# A Binder for a Periplasmic Binding Protein Domain, Mutation by Mutation

## What chemical problem does this site pose?

The target is a periplasmic binding protein domain-containing protein from an uncultured bacterium, and the sequence shown may be only one domain of it. Target sequence: MQQTATWDEATAKQIVESVINAKEEFNVIYAENDGMAKGAVAALDEAGITHGVGKSVIVMGFDCNKWALRELLAGNWNYDGQCSPFQATVISDMIKKLEAGETLTQKKVISEERGFDATTITQADIDTYGLGE

The site mixes two kinds of surface. One is an exposed strand, target Val28 to Tyr30 and on to Glu32, whose backbone can pair with a strand from a binder. Around it sit acidic residues: Asp8, Glu24, Glu25 and Glu32. The other is a largely nonpolar surface formed by Pro85, Phe86, Ala88, Ile91, Met94 and Ile95. A binder has to satisfy both at once.

The starting binder is a 93-residue minibinder. Starting sequence: SKRMKFLEGTPLRLLFILRNPVTGEIRKLQYTVTKKNQGRTGKRFARDKAKQQGLDVDDPALMELLKLRFLPMAESLMNVMVDAMEEAEAANN

Folding the sequences together gives this model.
Amino acid sequence: MQQTATWDEATAKQIVESVINAKEEFNVIYAENDGMAKGAVAALDEAGITHGVGKSVIVMGFDCNKWALRELLAGNWNYDGQCSPFQATVISDMIKKLEAGETLTQKKVISEERGFDATTITQADIDTYGLGE
Amino acid sequence: SKRMKFLEGTPLRLLFILRNPVTGEIRKLQYTVTKKNQGRTGKRFARDKAKQQGLDVDDPALMELLKLRFLPMAESLMNVMVDAMEEAEAANN
């Protein structure tokens, strides 16, 4: 667990460094977990690229760790969700429900994914929904 | 729509950083989303993501499931992205 999170952060940082060094343009980073979002931001910071509320790059993370939600509260990241909607486990769950005879609706699918944005998040949201600590 | 109007003037230049939940491998996918290419790009992302996770993207039943699942969710997340970018533009005025 700890080793995987450190690897995620370091690998995401290297990816974003490579994109920056290649002069490739981006205005949104969508990182599928908070560790990768942290690594992406470290690369932005080292390159002097602004991010967060009112800045050049939109940063999106996933997992809703309390530490990541604090980055939203501070305006350093723009969005954090409980689970990325594009993960394989979400697709596998949908397939299992269809095989079990459930009727799937767009509303049912969307309601399983809570997210927070930096302009409306509160400390109470962090205390209630944030993971860890 | 608000998103469609925004995309007339400003593309979304997306850098996705994705982790394979089985192997743990991390990779990037990049897209430029405009008003004109939004639907095509969304379908391409859904296929790329499904391929990354080893799903059979040529299975018609799976592709219909992905259409029902991904397109509305991609639109919702793009609205989040557009709202954040509009807020950044407003802050600079």

Its first strand (residues 12 to 19) pairs with the target strand, its second strand brings Lys28 to Glu24, and helices 2 and 3 cover the nonpolar surface. All structures and binding outcomes here are computed, not measured in any experiment. Each mutant is compared with the best design so far, and its mutations are kept only if it is predicted to do better.

## Lys49Tyr

Is the Lys49Tyr variant, changed on helix 2, predicted to bind the target more strongly?

Result: Yes, it is predicted to bind more strongly, and it becomes the best design so far. Lys49 forms a salt bridge with the target's Glu32 and lies against Phe86. Tyr49 gives up the salt bridge and makes only light contact with Phe86 and Ile91, while binder residues Phe16 and Leu18 now reach Phe86. An aromatic side chain probably suits this nonpolar neighborhood better than a charged one, though such light contacts explain the gain only in part.

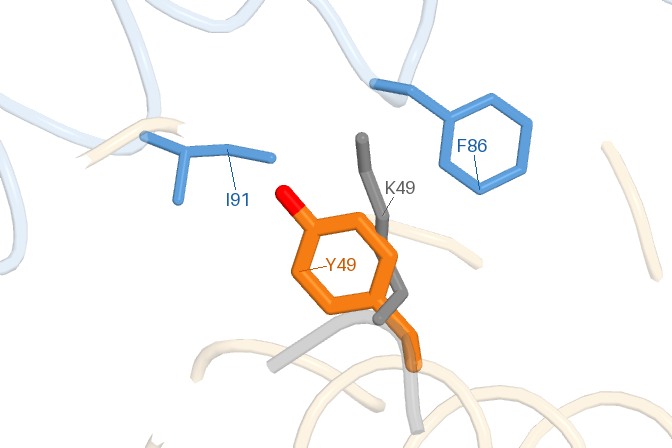
Lys49Tyr, with the old side chain in gray, the new one in orange and target residues Phe86 and Ile91 in blue. Each close-up shows one of several predicted models, with close polar atoms joined by dashes; a bond that most other predictions lack is treated as absent in the text.

## Arg13Tyr

For the Arg13Tyr variant, on strand 1, indicate the direction of any change in binding to the target.

Result: No directional change is predicted, so Arg13 stays. Arg13 pairs its charge with the target's Glu25, lies against Glu25 and Phe26, and hydrogen-bonds through its backbone to Asn27 and Val28. Tyr13 loses the salt bridge, keeps the backbone bonds and adds contact with Asn27. The contacts show a trade, but not why it comes out even.

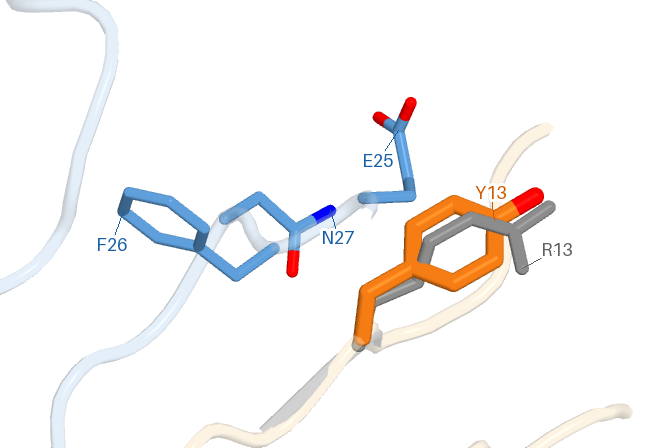
Arg13Tyr, shown with target residues Glu25, Phe26 and Asn27.

## Phe70Val

Does Phe70Val, in the middle of helix 3, undermine what the best design so far already does well against the target?

Result: Yes, it is expected to undermine it, and the mutation is dropped. Phe70 touches three target residues: Pro85, Phe86 and Ile91. Val70 holds on to Phe86 alone. The likely reason is size, since valine is too small to cover the same nonpolar surface.

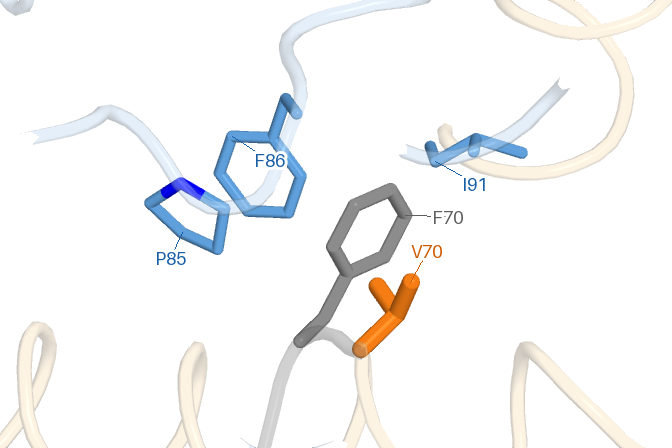
Phe70Val, shown with target residues Pro85, Phe86 and Ile91.

## Leu14Gly + Leu15Tyr + Ile17Val

Say we engineer Leu14Gly + Leu15Tyr + Ile17Val into strand 1 of the binder. Gain, loss, or no real change in binding?

Result: A loss, according to the model, so strand 1 keeps its sequence. Leu14 rests on the target's Val28, which Gly14 scarcely reaches. Tyr15 keeps Val19 and Phe26 and gains a hydrogen bond to Glu24, but gives up Ile29. Val17 keeps Ile17's contacts with Ala12 and Met36. The backbone pairing at 15 and 17 survives. Lost nonpolar side chain may be part of the cause, but the three changes come together and none can be singled out.

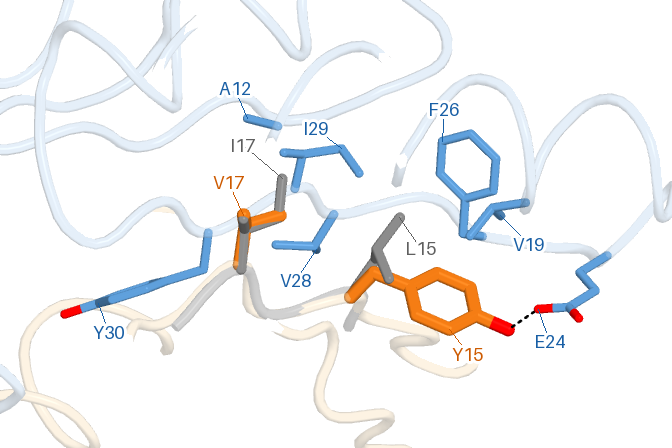
Leu15Tyr and Ile17Val, shown with target residues Ala12, Val19, Glu24, Phe26, Val28, Ile29 and Tyr30.

## Gln30Arg

Is binding gained or reduced with Gln30Arg, on strand 2?

Result: Neither; the prediction is essentially unchanged, and Gln30 stays. Gln30 hydrogen-bonds to the target's Glu24. Arg30 does more on paper: it forms a salt bridge with Glu24, and its side chain also bonds to the backbone of Glu25. One plausible reason for the flat outcome is that the binder's Lys28 already pairs with Glu24, so a second positive charge adds little.

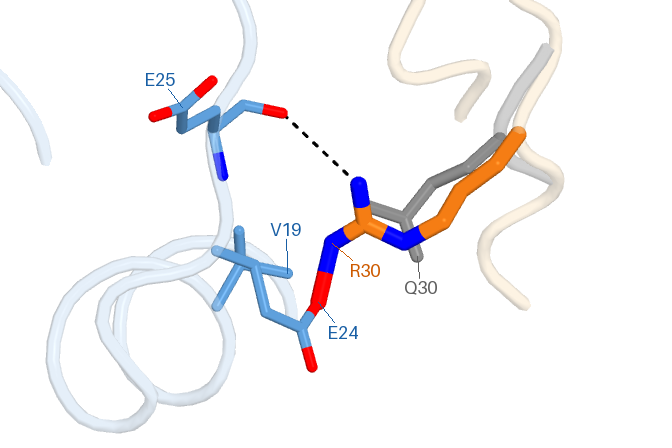
Gln30Arg, shown with target residues Val19, Glu24 and Glu25.

## Leu18Lys

In a hypothetical where the best design so far acquires Leu18Lys, on strand 1, which direction would binding move?

Result: Downward, most likely, so Leu18 is retained. In the best design so far, Leu18 lies against the target's Phe86. Lys18 makes only glancing contact with Glu32, Met36 and Phe86. Even with acidic Glu32 nearby, it forms no salt bridge. A charged side chain is probably a poorer neighbor for Phe86 than a nonpolar one.

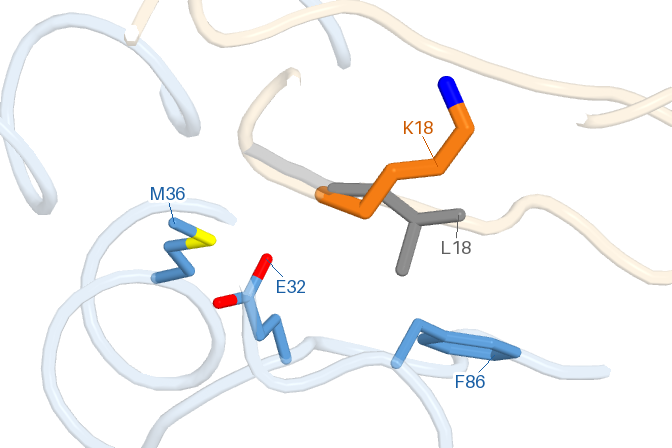
Leu18Lys, shown with target residues Glu32, Met36 and Phe86.

## Pro11Glu + Leu68Glu + Met85Gln

Is the Pro11Glu + Leu68Glu + Met85Gln variant, with one change in the loop before strand 1 and two on helix 3, predicted to bind the target more strongly?

Result: Yes, it is predicted to bind more strongly, and all three mutations join Lys49Tyr in the best design so far. Glu11 keeps the backbone hydrogen bond that Pro11 makes to the target's Asn27. Leu68 has only a faint contact with Ile110, and Glu68 has none. Gln85 drops Met85's contacts with Asn27 and Ile58. The binder also settles into a slightly different position, where Leu12 meets Val28 and Leu18 moves from Phe86 to Glu32. The direct contacts do not explain the gain, and no single mutation can claim it.

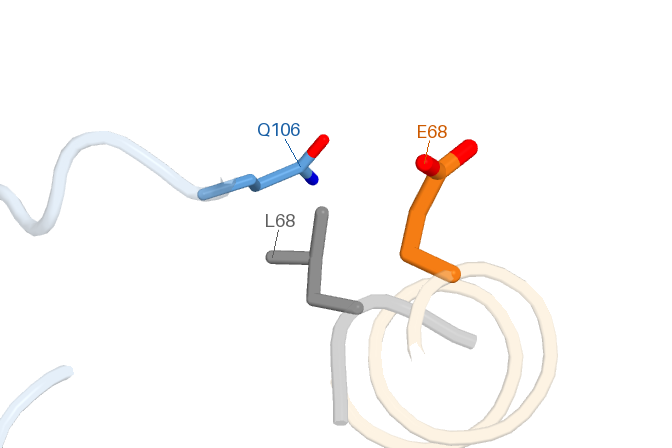
Leu68Glu, shown with target residue Gln106.

## Leu66Ser

For the Leu66Ser variant, on helix 3, indicate the direction of any change in binding to the target.

Result: No directional change is expected, and Leu66 stays. Leu66 touches the target's Ile91, and Ser66 touches nothing. Nearby, the binder's Tyr49 gains a side-chain hydrogen bond to the backbone of Gln87 and Leu65 reaches Phe86, while Leu65 loses Met94 and Leu62 loses Ile95. It seems that Leu66's single nonpolar contact contributes little by itself.

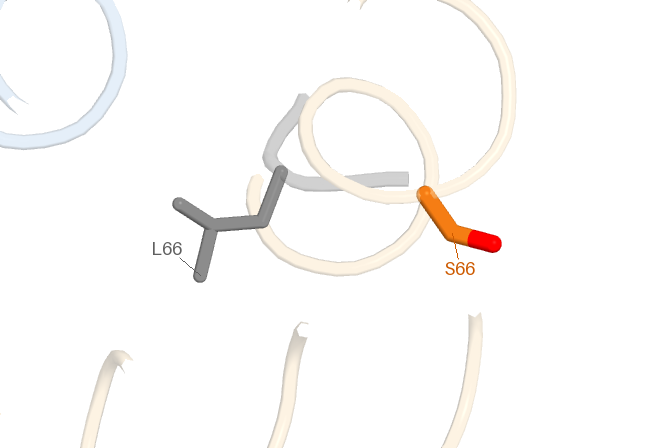
Leu66Ser, where no target residue is close enough to be drawn.

## Arg19Val + Met73Asp + Met81His

Does Arg19Val + Met73Asp + Met81His, one change on strand 1 and two on helix 3, undermine what the best design so far already does well against the target?

Result: Yes, the model has it undermining binding badly, and none of the three is kept. Arg19 forms a salt bridge with the target's Asp8 and lies against Met36. Val19 loses both, keeping only the backbone hydrogen bond to Glu32. Met73 sits on Tyr30 and Phe86, which Asp73 just grazes. His81 trades Asn27 for Ile58. Losing the positive charge opposite Asp8 is a likely contributor, but the shares cannot be separated.

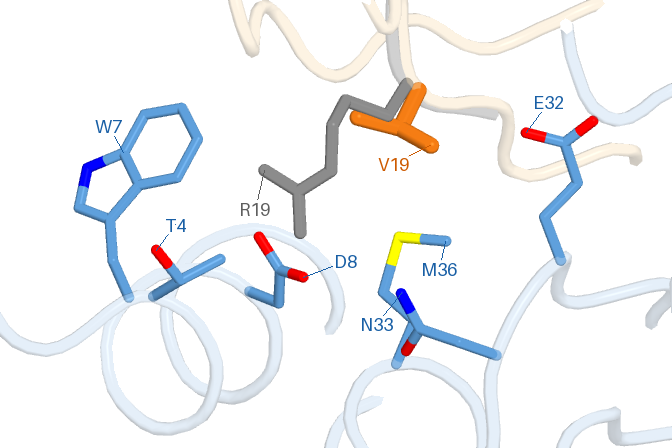
Arg19Val, shown with target residues Thr4, Trp7, Asp8, Glu32, Asn33 and Met36.

## Gln53Ser

Say we engineer Gln53Ser into helix 2 of the binder. Gain, loss, or no real change in binding?

Result: A loss, by prediction, so Gln53 remains. Gln53 lies against the target's Ala88, and Ser53 no longer touches the target. Tyr49 also loses its side-chain hydrogen bond to the backbone of Phe86, and Leu65 loses Ile91. Serine is probably just too short to fill glutamine's place.

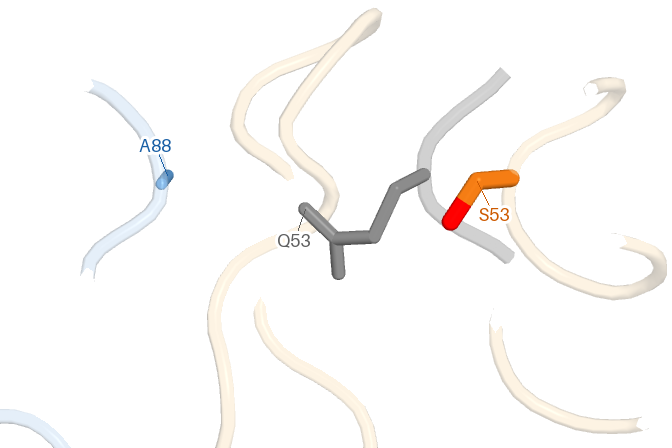
Gln53Ser, shown with target residue Ala88.

## Phe45Pro + Leu65Trp + Leu66Arg

Is binding gained or reduced with Phe45Pro + Leu65Trp + Leu66Arg, spread over helices 2 and 3?

Result: Reduced, and by a large margin in the model, so all three are discarded. Phe45 rests on the target's Phe86, and Pro45 touches nothing. Trp65 keeps Ile91 and Met94 and adds Phe86, but loses Ile95. Arg66 loses Ile91. Leu66Ser loses that same contact without a predicted penalty, so the missing contact at 66 is unlikely to be the whole story. Which change does the most harm stays open.

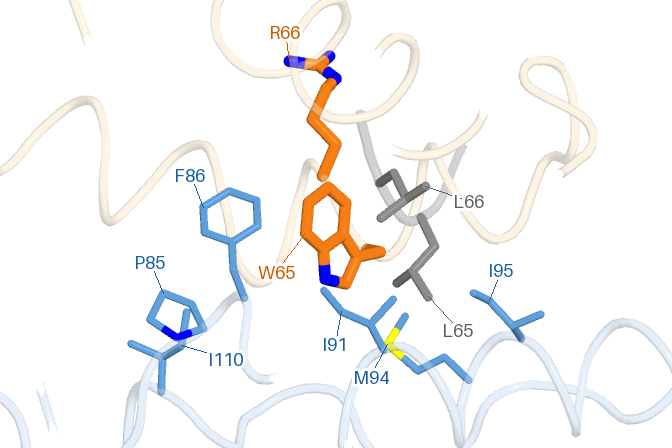
Leu65Trp and Leu66Arg, shown with target residues Pro85, Phe86, Ile91, Met94, Ile95 and Ile110.

## Phe6Arg + Thr41Ile + Tyr49Phe

In a hypothetical where the best design so far acquires Phe6Arg + Thr41Ile + Tyr49Phe, on helices 1 and 2, which direction would binding move?

Result: Probably nowhere; the prediction stays flat and the design is left as it was. Positions 6 and 41 do not touch the target before or after. Tyr49's side chain hydrogen-bonds to the backbone of Phe86 and Ala88 and lies against Phe86 and Ile91. Phe49 keeps only Phe86. The aromatic ring may therefore matter more here than the hydroxyl.

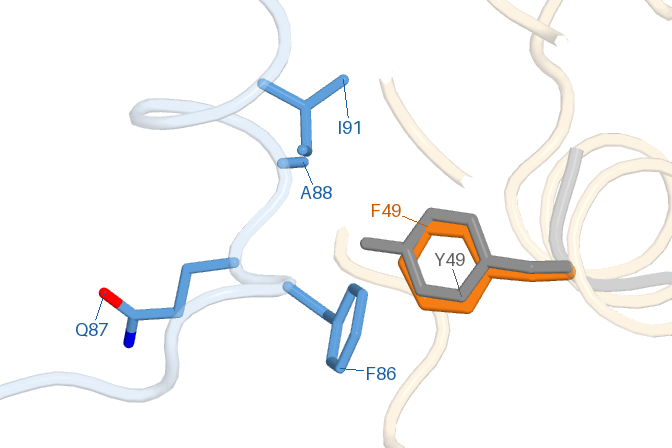
Tyr49Phe, shown with target residues Phe86, Gln87, Ala88 and Ile91.

## Phe16Lys

Is the Phe16Lys variant, changed on strand 1, predicted to bind the target more strongly?

Result: No, it is predicted to bind far more weakly, and Phe16 stays. Phe16 touches the target's Tyr30 and Phe86, and Lys16 keeps only Tyr30. Around it, Tyr49 loses its hydrogen bond to the backbone of Phe86, and Arg69 loses its contact with Phe86. A likely reason is that a charged chain replaces an aromatic one between two aromatic target residues.

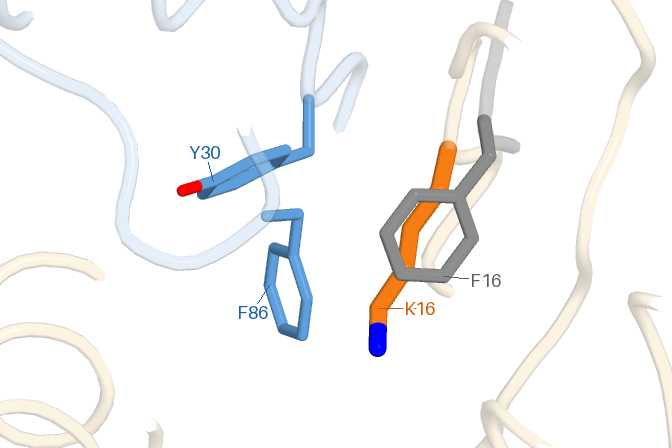
Phe16Lys, shown with target residues Tyr30 and Phe86.

## Leu65Phe + Leu66Tyr + Leu77Met

For the Leu65Phe + Leu66Tyr + Leu77Met variant, all on helix 3, indicate the direction of any change in binding to the target.

Result: Steeply downward, in the model's estimate, and the three leucines stay. Phe65 keeps Ile91 and Met94 but loses Ile95. Tyr66 loses Ile91. Met77 swaps Val28, Ile58 and Met60 for Tyr30 and Phe86. Every replacement is still largely nonpolar, so the difference may lie in size and shape, but the set does not say at which position.

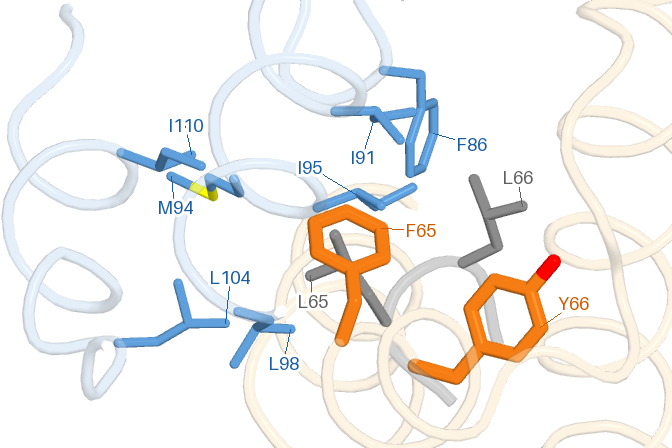
Leu65Phe and Leu66Tyr, shown with target residues Phe86, Ile91, Met94, Ile95, Leu98, Leu104 and Ile110.

## Arg13Lys

Does Arg13Lys, on strand 1, undermine what the best design so far already does well against the target?

Result: Yes, the predicted damage is large, and Arg13 stays. Yet Lys13 reproduces all of Arg13's contacts: the salt bridge with Glu25, the contact with Phe26 and the backbone bonds to Asn27 and Val28. What changes is the position of the binder as a whole. Leu12 loses Val28, Lys28 loses Ile15, and Leu18 leaves Glu32 for Phe86. The contacts do not explain so large a drop, especially as Arg13Tyr, tried on an earlier design, makes no real difference.

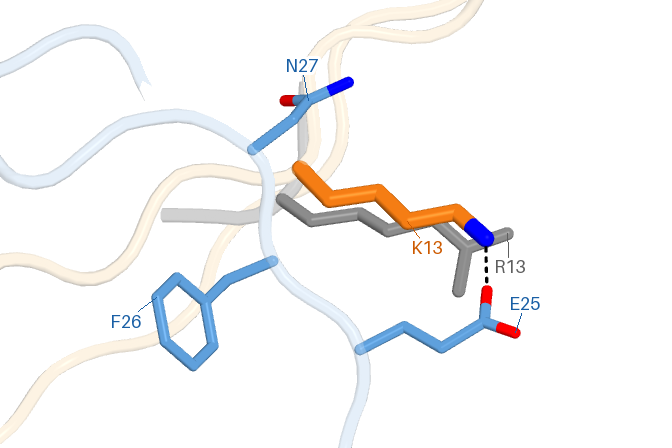
Arg13Lys, shown with target residues Glu25, Phe26 and Asn27.

## Lys5Glu + Tyr49Phe + Glu68Leu

Say we engineer Lys5Glu + Tyr49Phe + Glu68Leu into helices 1, 2 and 3 of the binder. Gain, loss, or no real change in binding?

Result: No real change is predicted, and the mutations are not adopted. Position 5 is away from the target either way. Phe49 again keeps Phe86 while losing the hydrogen bonds and Ile91. Leu68 lightly touches Val109, and neighboring Arg69 gains a side-chain hydrogen bond to that residue's backbone. The flat outcome fits the idea that the ring at 49 matters more than its hydroxyl, though small effects could be canceling out.

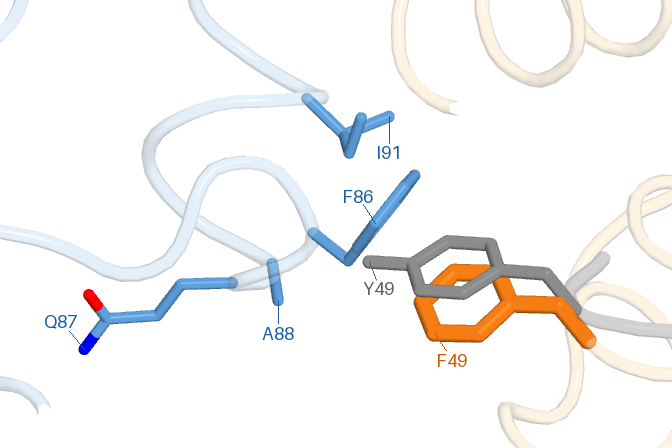
Tyr49Phe, shown with target residues Phe86, Gln87, Ala88 and Ile91.

## Leu65Val

Is binding gained or reduced with Leu65Val, on helix 3?

Result: Reduced, and strongly so by prediction; Leu65 stays. Leu65 touches Ile91, Met94 and Ile95 on the target. Val65 keeps Met94, picks up Leu104 and loses both isoleucines. The binder also shifts, and Leu62 loses Ile95. Valine's smaller side chain probably leaves this nonpolar surface poorly covered.

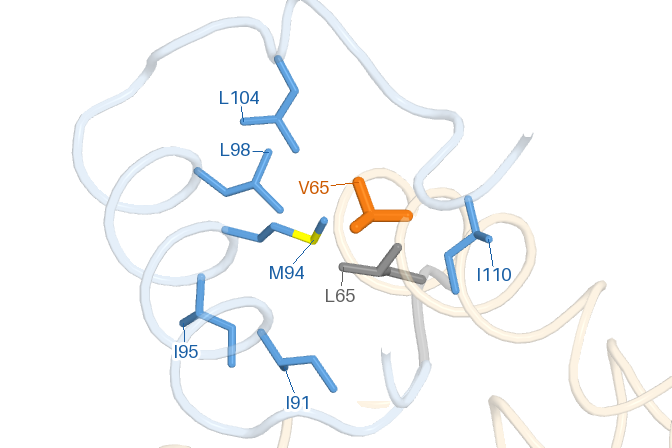
Leu65Val, shown with target residues Ile91, Met94, Ile95, Leu98, Leu104 and Ile110.

## Leu12Ile + Tyr49Ala + Leu77Glu

In a hypothetical where the best design so far acquires Leu12Ile + Tyr49Ala + Leu77Glu, on strand 1, helix 2 and helix 3, which direction would binding move?

Result: Sharply downward, most likely, so none is carried forward. Ile12 still meets the target's Val28. Ala49 loses everything Tyr49 does. Glu77 leaves Val28, Ile58 and Met60 for Pro85 and Phe86, and the binder shifts, costing Leu65 its contacts with Ile91 and Met94. An acidic group in place of a nonpolar one at 77 is a reasonable suspect, as is the missing ring at 49, but they are not tested apart.

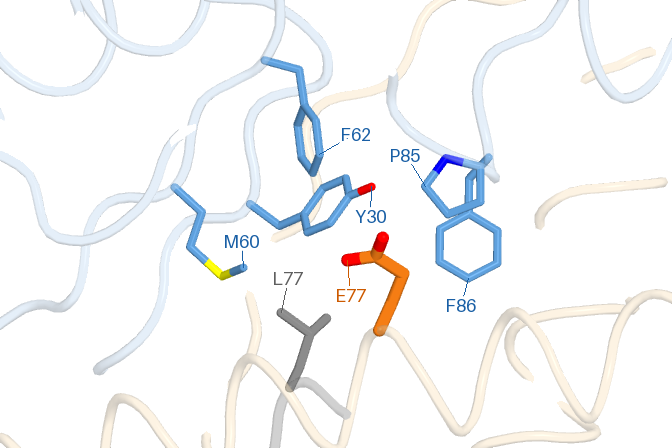
Leu77Glu, shown with target residues Tyr30, Met60, Phe62, Pro85 and Phe86.

## Arg13Tyr + Arg27Glu + Met73Phe

Is the Arg13Tyr + Arg27Glu + Met73Phe variant, with changes on both strands and helix 3, predicted to bind the target more strongly?

Result: No, it is predicted to bind much more weakly, and the best design so far stands. Tyr13 loses the salt bridge with Glu25 but keeps the backbone bonds. Glu27 has the same faint contact with Ile15 as Arg27, and Phe73 still touches Tyr30 and Phe86. The binder shifts, and Lys28 loses Ile15 and Val19. Glu27 does add negative charge facing an acidic target surface, which may hurt, but the contacts do not settle the cause.

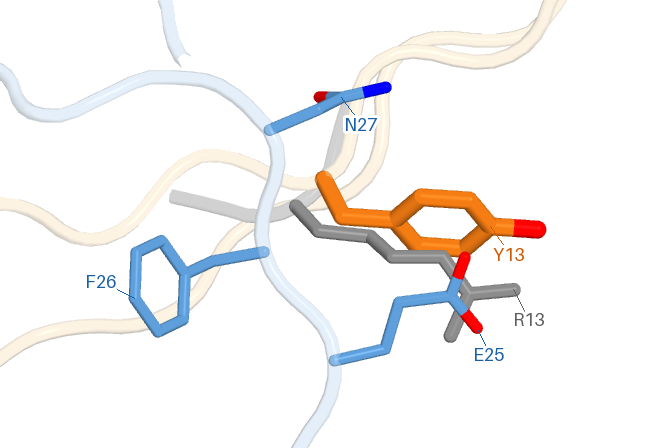
Arg13Tyr, shown with target residues Glu25, Phe26 and Asn27.

## Which design comes out best?

The best design carries Lys49Tyr + Pro11Glu + Leu68Glu + Met85Gln. It is predicted to bind far better than the starting binder, and its modelled interface is a confident one. Final sequence: SKRMKFLEGTELRLLFILRNPVTGEIRKLQYTVTKKNQGRTGKRFARDYAKQQGLDVDDPALMELLKERFLPMAESLMNVMVDAQEEAEAANN

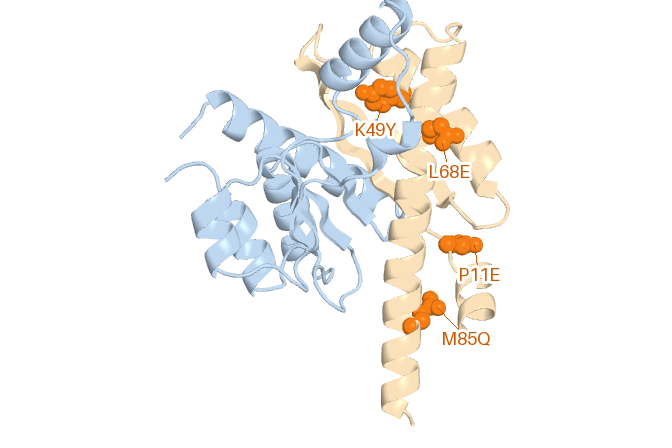
The whole final complex, with the target in pale blue, the binder in pale orange and the side chains that differ from the start as orange spheres.

## What does this target want from a binder?

The predictions favor a strand that pairs with the target's Val28 to Glu32 and carries nonpolar side chains toward Phe86. Phe16 and Leu18 both do worse as lysine, Phe16 by far. Arg13 is best left alone: tyrosine is tolerated in one background, lysine is not, and the contacts do not say why. Arg19 and Lys28 match the acidic Asp8 and Glu24, though Arg19 is tested only alongside other changes, and extra charge near Glu24 brings nothing.

On the helices, the predictions favor leucine at 65, where valine alone is costly, and phenylalanine at 70 rather than valine. Position 53 needs a side chain long enough to reach Ala88. Position 49 favors an aromatic ring over lysine, with tyrosine and phenylalanine looking interchangeable. Leucine at 77 and methionine at 73 look worth keeping, but that evidence comes from combined mutations. Position 66 tolerates serine.

What to avoid is charge against Phe86 and trimmed side chains over Ile91 and Ile95. Polar residues at 11, 68 and 85 help as a set, for reasons the contacts leave open. One feature remains untested: the binder's Asp59 sits near the target's Glu99, and two like charges so close may be a weakness.